Mutating a minibinder against an acyl carrier protein

The target was an acyl carrier protein from Actinomycetes, and the binder was a 70-residue minibinder. All structures and outcomes described here were computed, and none was confirmed by experiment.

Target sequence: MADNAEILSGLSEIVEEVAGIDAGDVSAEKSFVDDLDIDSLSMVEIAVQAEDKFGVKIPDEQLAELKTVGDAVDYIAKNQ

Starting design: SEEMKAAARFALSKRLLELFREYRELVRALIRAKAEGESDDSPVVRRLKRQMEEVKREVDGVLAMLKALD

Here is the predicted structure of the unmutated complex.
């Protein structure tokens, strides 16, 4: 079971792989759309990779509610 | 008419959800292929990436049509 710091680190690596954003520039307060300019299919890809890595389910309706990286970290932590 | 626009939005939104489902399955297949030892240059991975690009093009088309209804 991963803590929030481990989840953030793993999620940052996924974001870097999918969207080409330096993992060091990914932080909890960053918005996927407004700050990181991540499009809808990249969000789907990030979600699927996060599901695989952390053993969680992120249905499309929940994904739409995860505005910031911190929102995603909190969701993953709660639903492990 | 507004009723026809609402019906078109519903159909396009339904199509978009279908495309997102297809994309999820392709990403899962890609993860599985890499876990089984396939390289980025293997025919399986290249085919999956081509299918992902095709889905992306369809998504862009659906989003453009939805925007045109606004």
């Amino acid at each position: 079971m991963a803590d929030n710091a481990e989840i953030l680190s793993g999620l940052s690596e996924i974001v870097e792989e999918v969207a080409g954003i330096d993992a060091g520039d990914v932080s909890a307060e960053k918005s996927f759309v407004d700050d990181l300019d991540i499009d809808s299919l990249s969000m789907v890809e990030i979600a699927v990779q996060a599901e695989d890595k952390f053993g969680v389910k992120i249905p499309d309706e929940q994904l739409a509610e995860l505005k910031t990286v911190g929102d995603a970290v909190d969701y993953i932590a709660k639903n492990q | 008419s507004e009723e026809m626009k609402a019906a078109a939005r519903f159909a396009l939104s339904k199509r978009l959800l279908e495309l997102f489902r297809e994309y999820r399955e392709l990403v899962r297949a890609l993860i599985r292929a890499k876990a089984e030892g396939e390289s980025d240059d293997s025919p399986v991975v290249r085919r999956l990436k081509r299918q992902m690009e095709e889905v992306k093009r369809e998504v862009d088309g659906v989003l453009a049509m939805l925007k045109a209804l606004d």

The starting design lay mainly against a target helix on which acidic residues flank the hydrophobic Leu41, Val44 and Val48. From the binder's first helix, Phe20 and Tyr23 covered target Leu41 and Val44, Val27 met target Glu45 and Val48, and Ile31 rested on target Val48, Gln49 and Asp52. Binder Arg24 leaned on target Val48 and formed a salt bridge with target Asp60, while binder Arg28 paired with target Glu51. From the binder's second helix, Lys56 and Val59 closed over target Leu41, with the lysine also bridging to target Asp39.

Round 1. The binder mutations F20N/Y23V/V27F/I31K were predicted to destabilize the complex severely. The variant could not be placed reliably, so its contacts are unknown. Removing both aromatic rings from target Leu41 and Val44 is a plausible cause, although the changes facing target Val48 may have contributed.

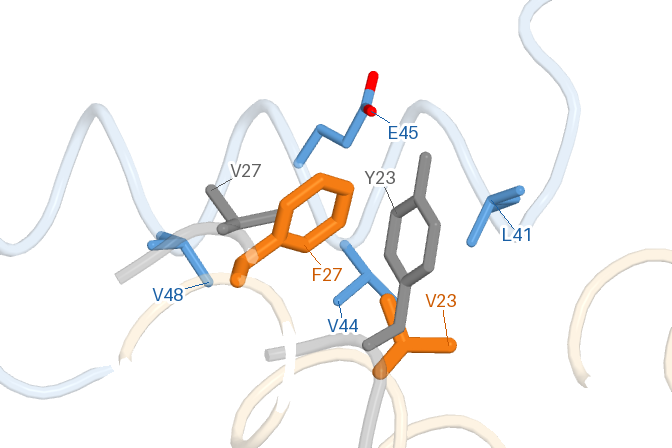
V27F and Y23V beside target Leu41, Val44, Glu45 and Val48, with old side chains in gray, new ones in orange and target residues in blue. Throughout, dashed lines are the polar contacts of just the one model drawn; the description keeps to bonds found in a majority of the models.

Round 2. With R24K/V27M/R28H/I31M, predicted binding was weaker than for the starting design. Binder Lys24 kept the salt bridge to target Asp60, and Met27 kept the valine's contacts. However, binder His28 lost the pairing with target Glu51, Met31 reached only target Asp52, and the bridge from Lys56 to target Asp39 disappeared. Poorer charge pairing and thinner packing probably shared the blame.

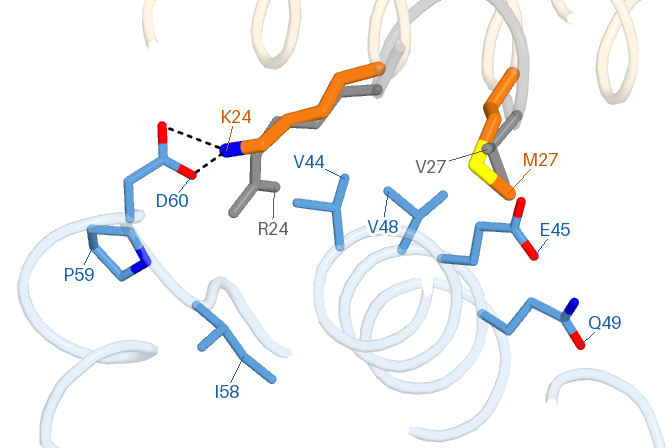
R24K and V27M near target Val44, Glu45, Val48 and Asp60.

Round 3. R28K/K34R/V59M/L63Q made predicted binding much weaker and left the binder's placement uncertain. Binder Arg28 had paired with target Glu51 and Val59 had rested on target Leu41, whereas binder Lys34 and Leu63 had only grazed the target. Disturbing the first two seems the likelier cause, but the effects cannot be separated.

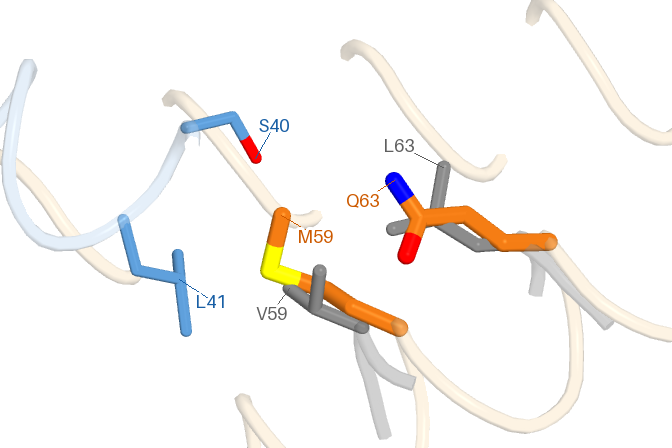
V59M and L63Q near target Ser40 and Leu41.

Round 4. I31R alone left predicted binding about the same, and it was not kept. The arginine gave up the isoleucine's contact with target Val48, stayed against Gln49 and formed a salt bridge with Asp52. Binder Arg28 also gained contacts with target Val48 and Asp52, while binder Lys56 lost its bridge to target Asp39. Gains and losses may have cancelled.

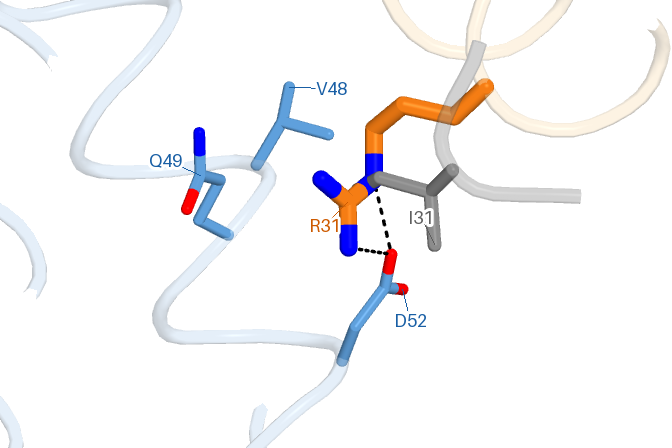
I31R with target Val48, Gln49 and Asp52.

Round 5. A11P was predicted neither to stabilize nor to destabilize the complex appreciably, and it was set aside. Neither residue at this first-helix position made lasting contact with the target, which may explain the tolerance despite proline's tendency to disrupt helices. The bridge from binder Lys56 to target Asp39 vanished again, at no evident cost.

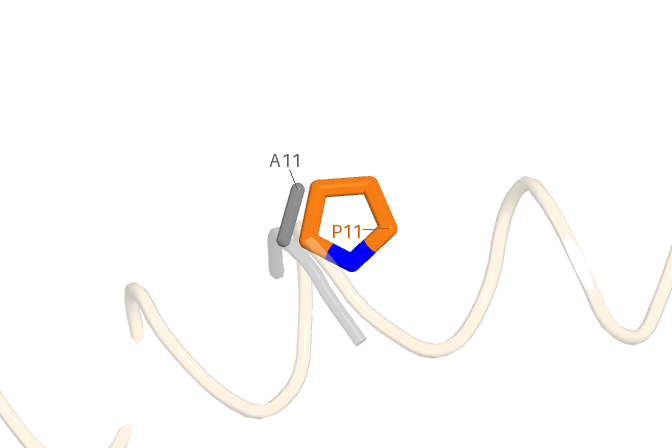
A11P, with no target residue near enough to draw.

Round 6. Predicted binding was far weaker after F20L/Y23D/R28M/L63Y, and no dependable model of the complex emerged. Binder Asp23 put a negative charge where tyrosine had covered target Leu41 and Val44, and binder Met28 could not form the arginine's salt bridge with target Glu51. Either could have hurt, as could the accompanying changes in side-chain size.

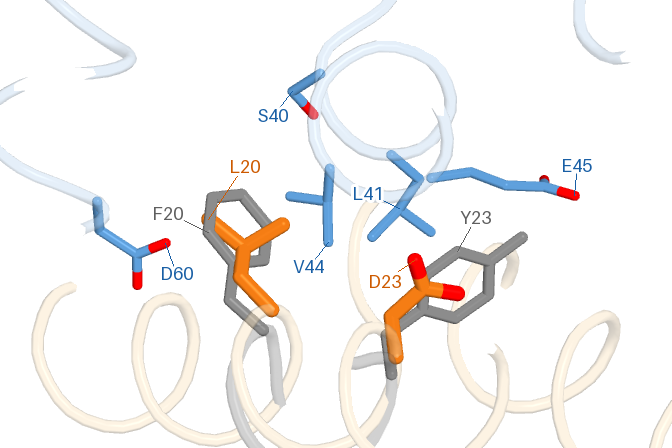
F20L and Y23D, overlaid on the earlier design's pose, near target Leu41, Val44 and Glu45.

Round 7. L17A/R24L/I31Q/K56E was predicted to destabilize the complex greatly. No trustworthy pose was found, but the mutations removed the positive charges that had paired with target Asp60 and Asp39. Binder Glu56 would also be expected to repel target Asp39, so a poorer match to the acidic surface is a reasonable inference.

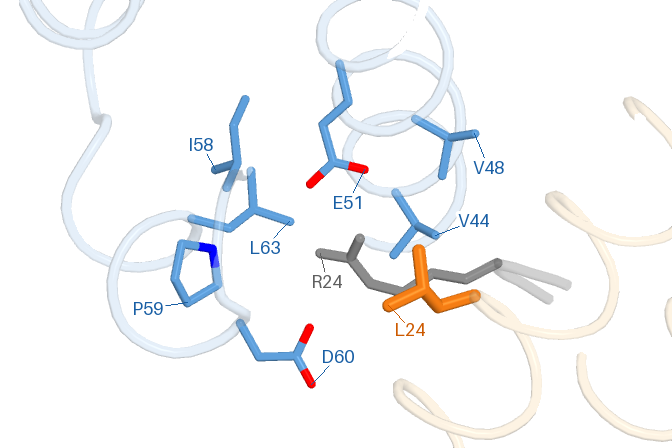
R24L among target Val44, Val48, Glu51 and Asp60.

Round 8. K56R was predicted to stabilize the complex, and the variant became the running best. On the binder's second helix, Arg56 preserved the lysine's salt bridge with target Asp39 and its packing against Leu41, and added a hydrogen bond to target Ser42. Arginine's broad guanidinium group can serve neighboring partners at once, which probably suited this site.

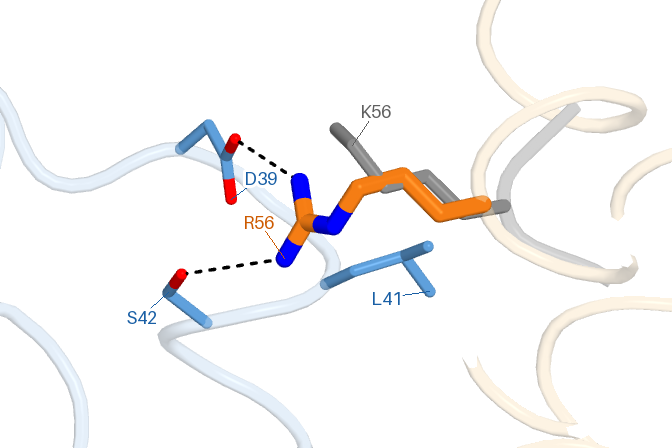
K56R with target Asp39, Leu41 and Ser42.

Round 9. Added to the K56R design, F20Y/Y23G/I31E/V59P gave much weaker predicted binding. Binder Tyr23 had covered target Leu41 and Val44 and hydrogen-bonded to Glu45, whereas glycine only brushed the hydrophobic pair. The ring at binder position 20 moved from target Ser40 and Leu41 to Asp60 and Ala64, and binder Pro59 met target Ser40 instead of Leu41. Binder Glu31 sat close to the likewise negative target Asp52. Lost packing, repulsion and helix strain may all have contributed.

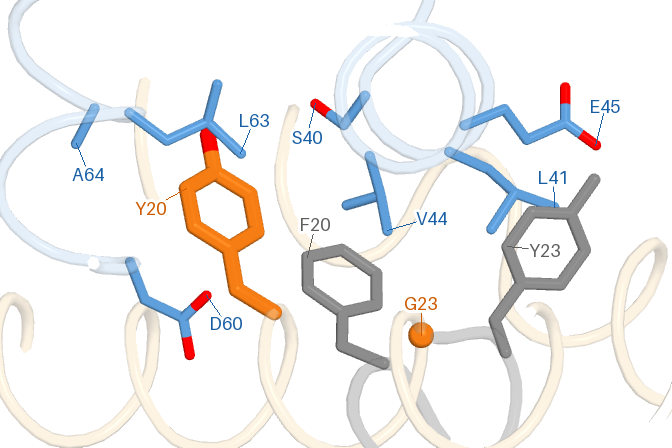
F20Y and Y23G near target Leu41, Val44, Glu45, Asp60 and Ala64.

Round 10. F20N/Y23V/R56V/V59I was predicted to destabilize the complex heavily. The binder shifted, bringing Asn20 and Ile59 against target Asp60 and drawing Ile31 away from target Val48 and Asp52. Binder Val23 held only target Val44, and binder Val56 lost the links to target Asp39 and Ser42. The new side chains apparently could not maintain the grip around target Leu41.

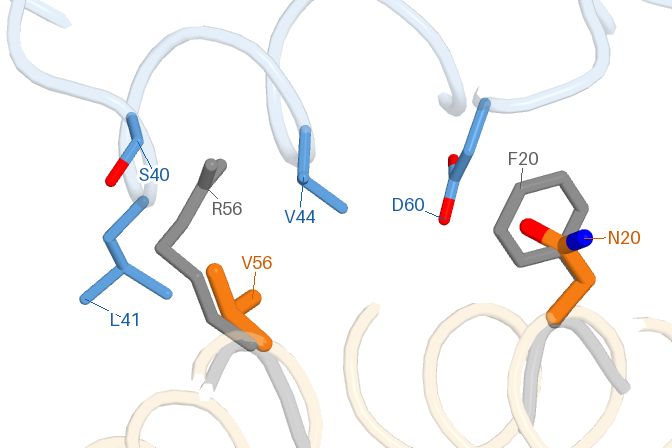
F20N and R56V near target Ser40, Leu41, Val44 and Asp60, with the old binder overlaid on the new pose.

Round 11. With F20M/R21G/R28Y/I31R, predicted binding was stronger, and all four mutations joined K56R in the running best. Flexible binder Met20 reached across target Ser40, Val44, Asp60 and Leu63. Where binder Arg21 had made no lasting contact, the Gly21 backbone hydrogen-bonded to target Asp60, and nearby binder Leu17 settled against target Asp60 and Glu61. Binder Tyr28 replaced the salt bridge to target Glu51 with a hydrogen bond and covered target Val48, while binder Arg31 paired with target Asp52. A closer fit around target Asp60 may have outweighed some packing lost by binder Arg24 and Val27. No single mutation can be credited, and I31R alone had earlier been neutral.

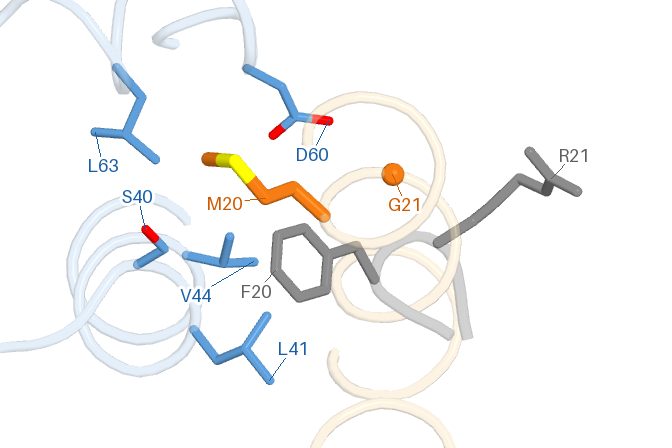
F20M and R21G near target Ser40, Val44, Asp60 and Leu63.

Round 12. M20K/Y28V/R31K/V55W left predicted binding far weaker than for the new running best. In a shifted pose, binder Lys20 and Lys31 formed salt bridges with target Asp60 and Asp52, respectively, and binder Trp55 lay on target Leu41 and Glu45. Yet binder Val28 made no steady contact, Leu17 came away from the target, and Gly21 lost its hydrogen bond. Extra charge pairs seemingly could not replace the close fit.

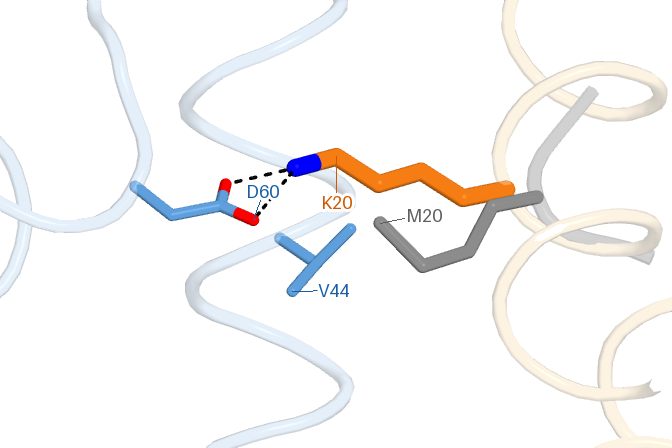
M20K with target Val44 and Asp60, with the old binder overlaid on the new pose.

Round 13. For M20G/Y23L/R24A/Y28E, the prediction was a greatly destabilized complex with no well-defined arrangement. Binder Gly20 and Ala24 lacked the long side chains that had reached target Val44 and Asp60, and binder Leu23 could not repeat the hydrogen bond to target Glu45. An acid facing target Glu51 probably compounded these losses.

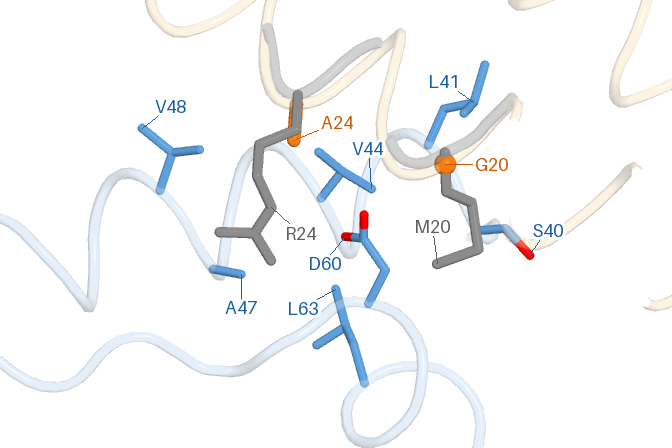
R24A and M20G, overlaid on the earlier design's pose, near target Ser40, Val44, Asp60 and Leu63.

Round 14. R24I by itself made predicted binding much weaker. Binder Arg24 had lain against target Val44, bridged both Glu51 and Asp60, and hydrogen-bonded to the backbone of target Ile58. Isoleucine merely grazed target Val44, and binder Leu17 and Met20 lost contacts too. This suggests that the arginine's polar network also held its neighbors in place.

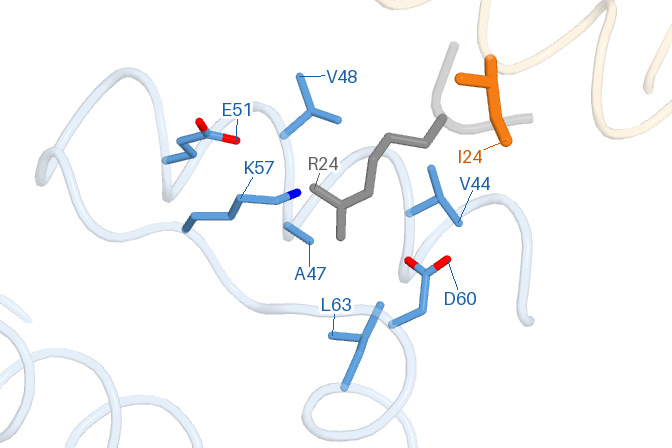
R24I among target Val44, Val48, Glu51 and Asp60.

Round 15. After S39G, predicted binding was essentially unchanged, and the running best kept its serine. This binder position lies in a loop, where neither residue engaged the target steadily, so there was probably little to gain or lose.

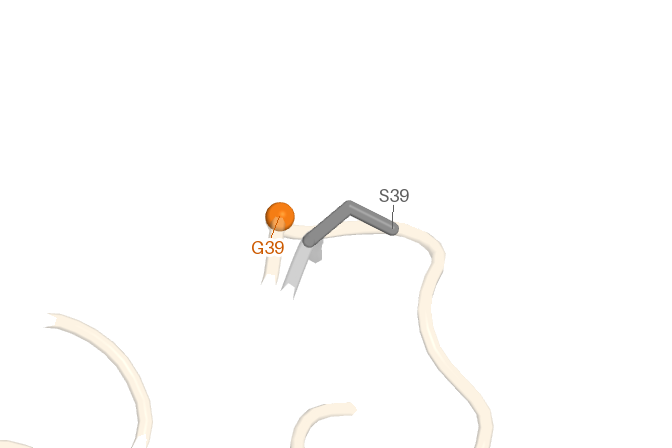
S39G, with no target residue within drawing range.

Round 16. M20R/Y23Q/R31V/R56K was predicted to destabilize the complex sharply. The binder's position was too uncertain for contacts to be read. Likely costs included polar replacements for binder Met20 and Tyr23 over target Val44, loss of the charge facing target Asp52, and reversal of the favorable K56R mutation.

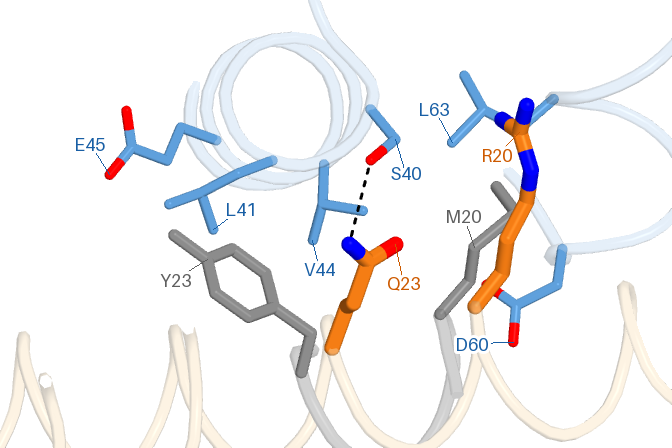
M20R and Y23Q near target Leu41, Val44, Glu45 and Asp60.

Round 17. With R24Y, predicted binding was far weaker. The tyrosine lay against target Val44 and Val48 and hydrogen-bonded to Glu51, but it supplied neither the arginine's salt bridges nor its bond to the target Ile58 backbone. Binder Tyr28 also lost its own hydrogen bond to target Glu51. Together with R24I, this suggests that an uncharged side chain serves poorly here even when it packs well.

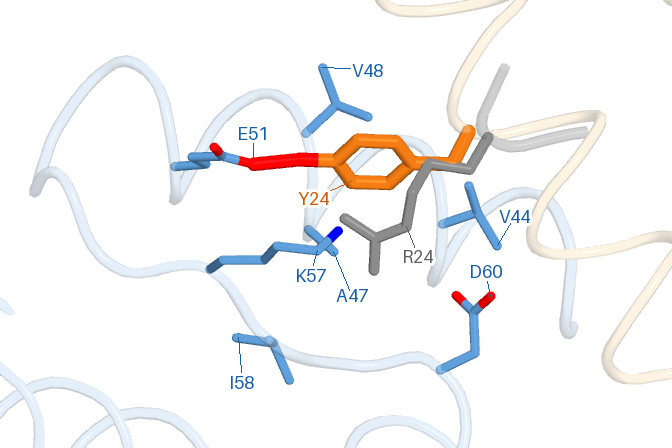
R24Y among target Val44, Val48, Glu51, Ile58 and Asp60.

The best design overall came from round 11 and carried F20M/R21G/R28Y/I31R/K56R. Its predicted binding was much stronger than that of the starting design, and its interface was modelled with confidence.

Final design: SEEMKAAARFALSKRLLELMGEYRELVYALRRAKAEGESDDSPVVRRLKRQMEEVRREVDGVLAMLKALD

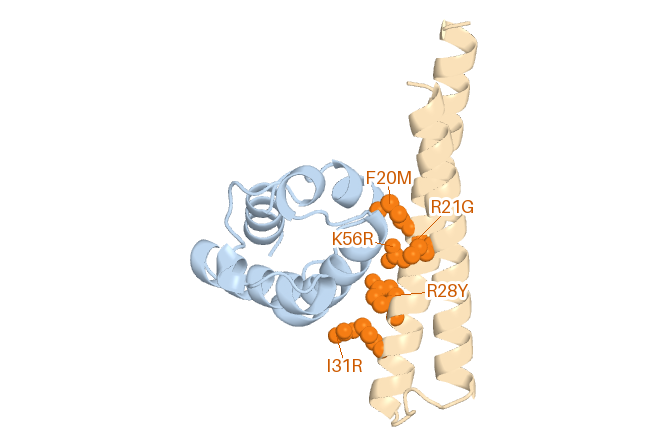
The whole final complex, with the target in pale blue, the binder in pale orange and side chains that differ from the start as orange spheres.

The predictions favor a binder that covers target Leu41, Val44 and Val48 while pairing with the surrounding acids. The clearest preferences, each supported by single mutations, are for arginine at binder position 24, between target Glu51 and Asp60, and for arginine over lysine at binder position 56, beside target Asp39. Hydrophobic cover comes from binder Met20, Val27 and Val59, together with Tyr23 and Tyr28, which also hydrogen-bond to target Glu45 and Glu51, respectively. Binder Leu17 and Gly21 fit against target Asp60, and binder Arg31 complements target Asp52, although none of these showed a benefit in isolation. The predictions disfavor trading binder Arg24 for an uncharged residue. Judging from combined mutations, they also disfavor small or strongly polar side chains at binder positions 20 and 23, and acids facing the target's own.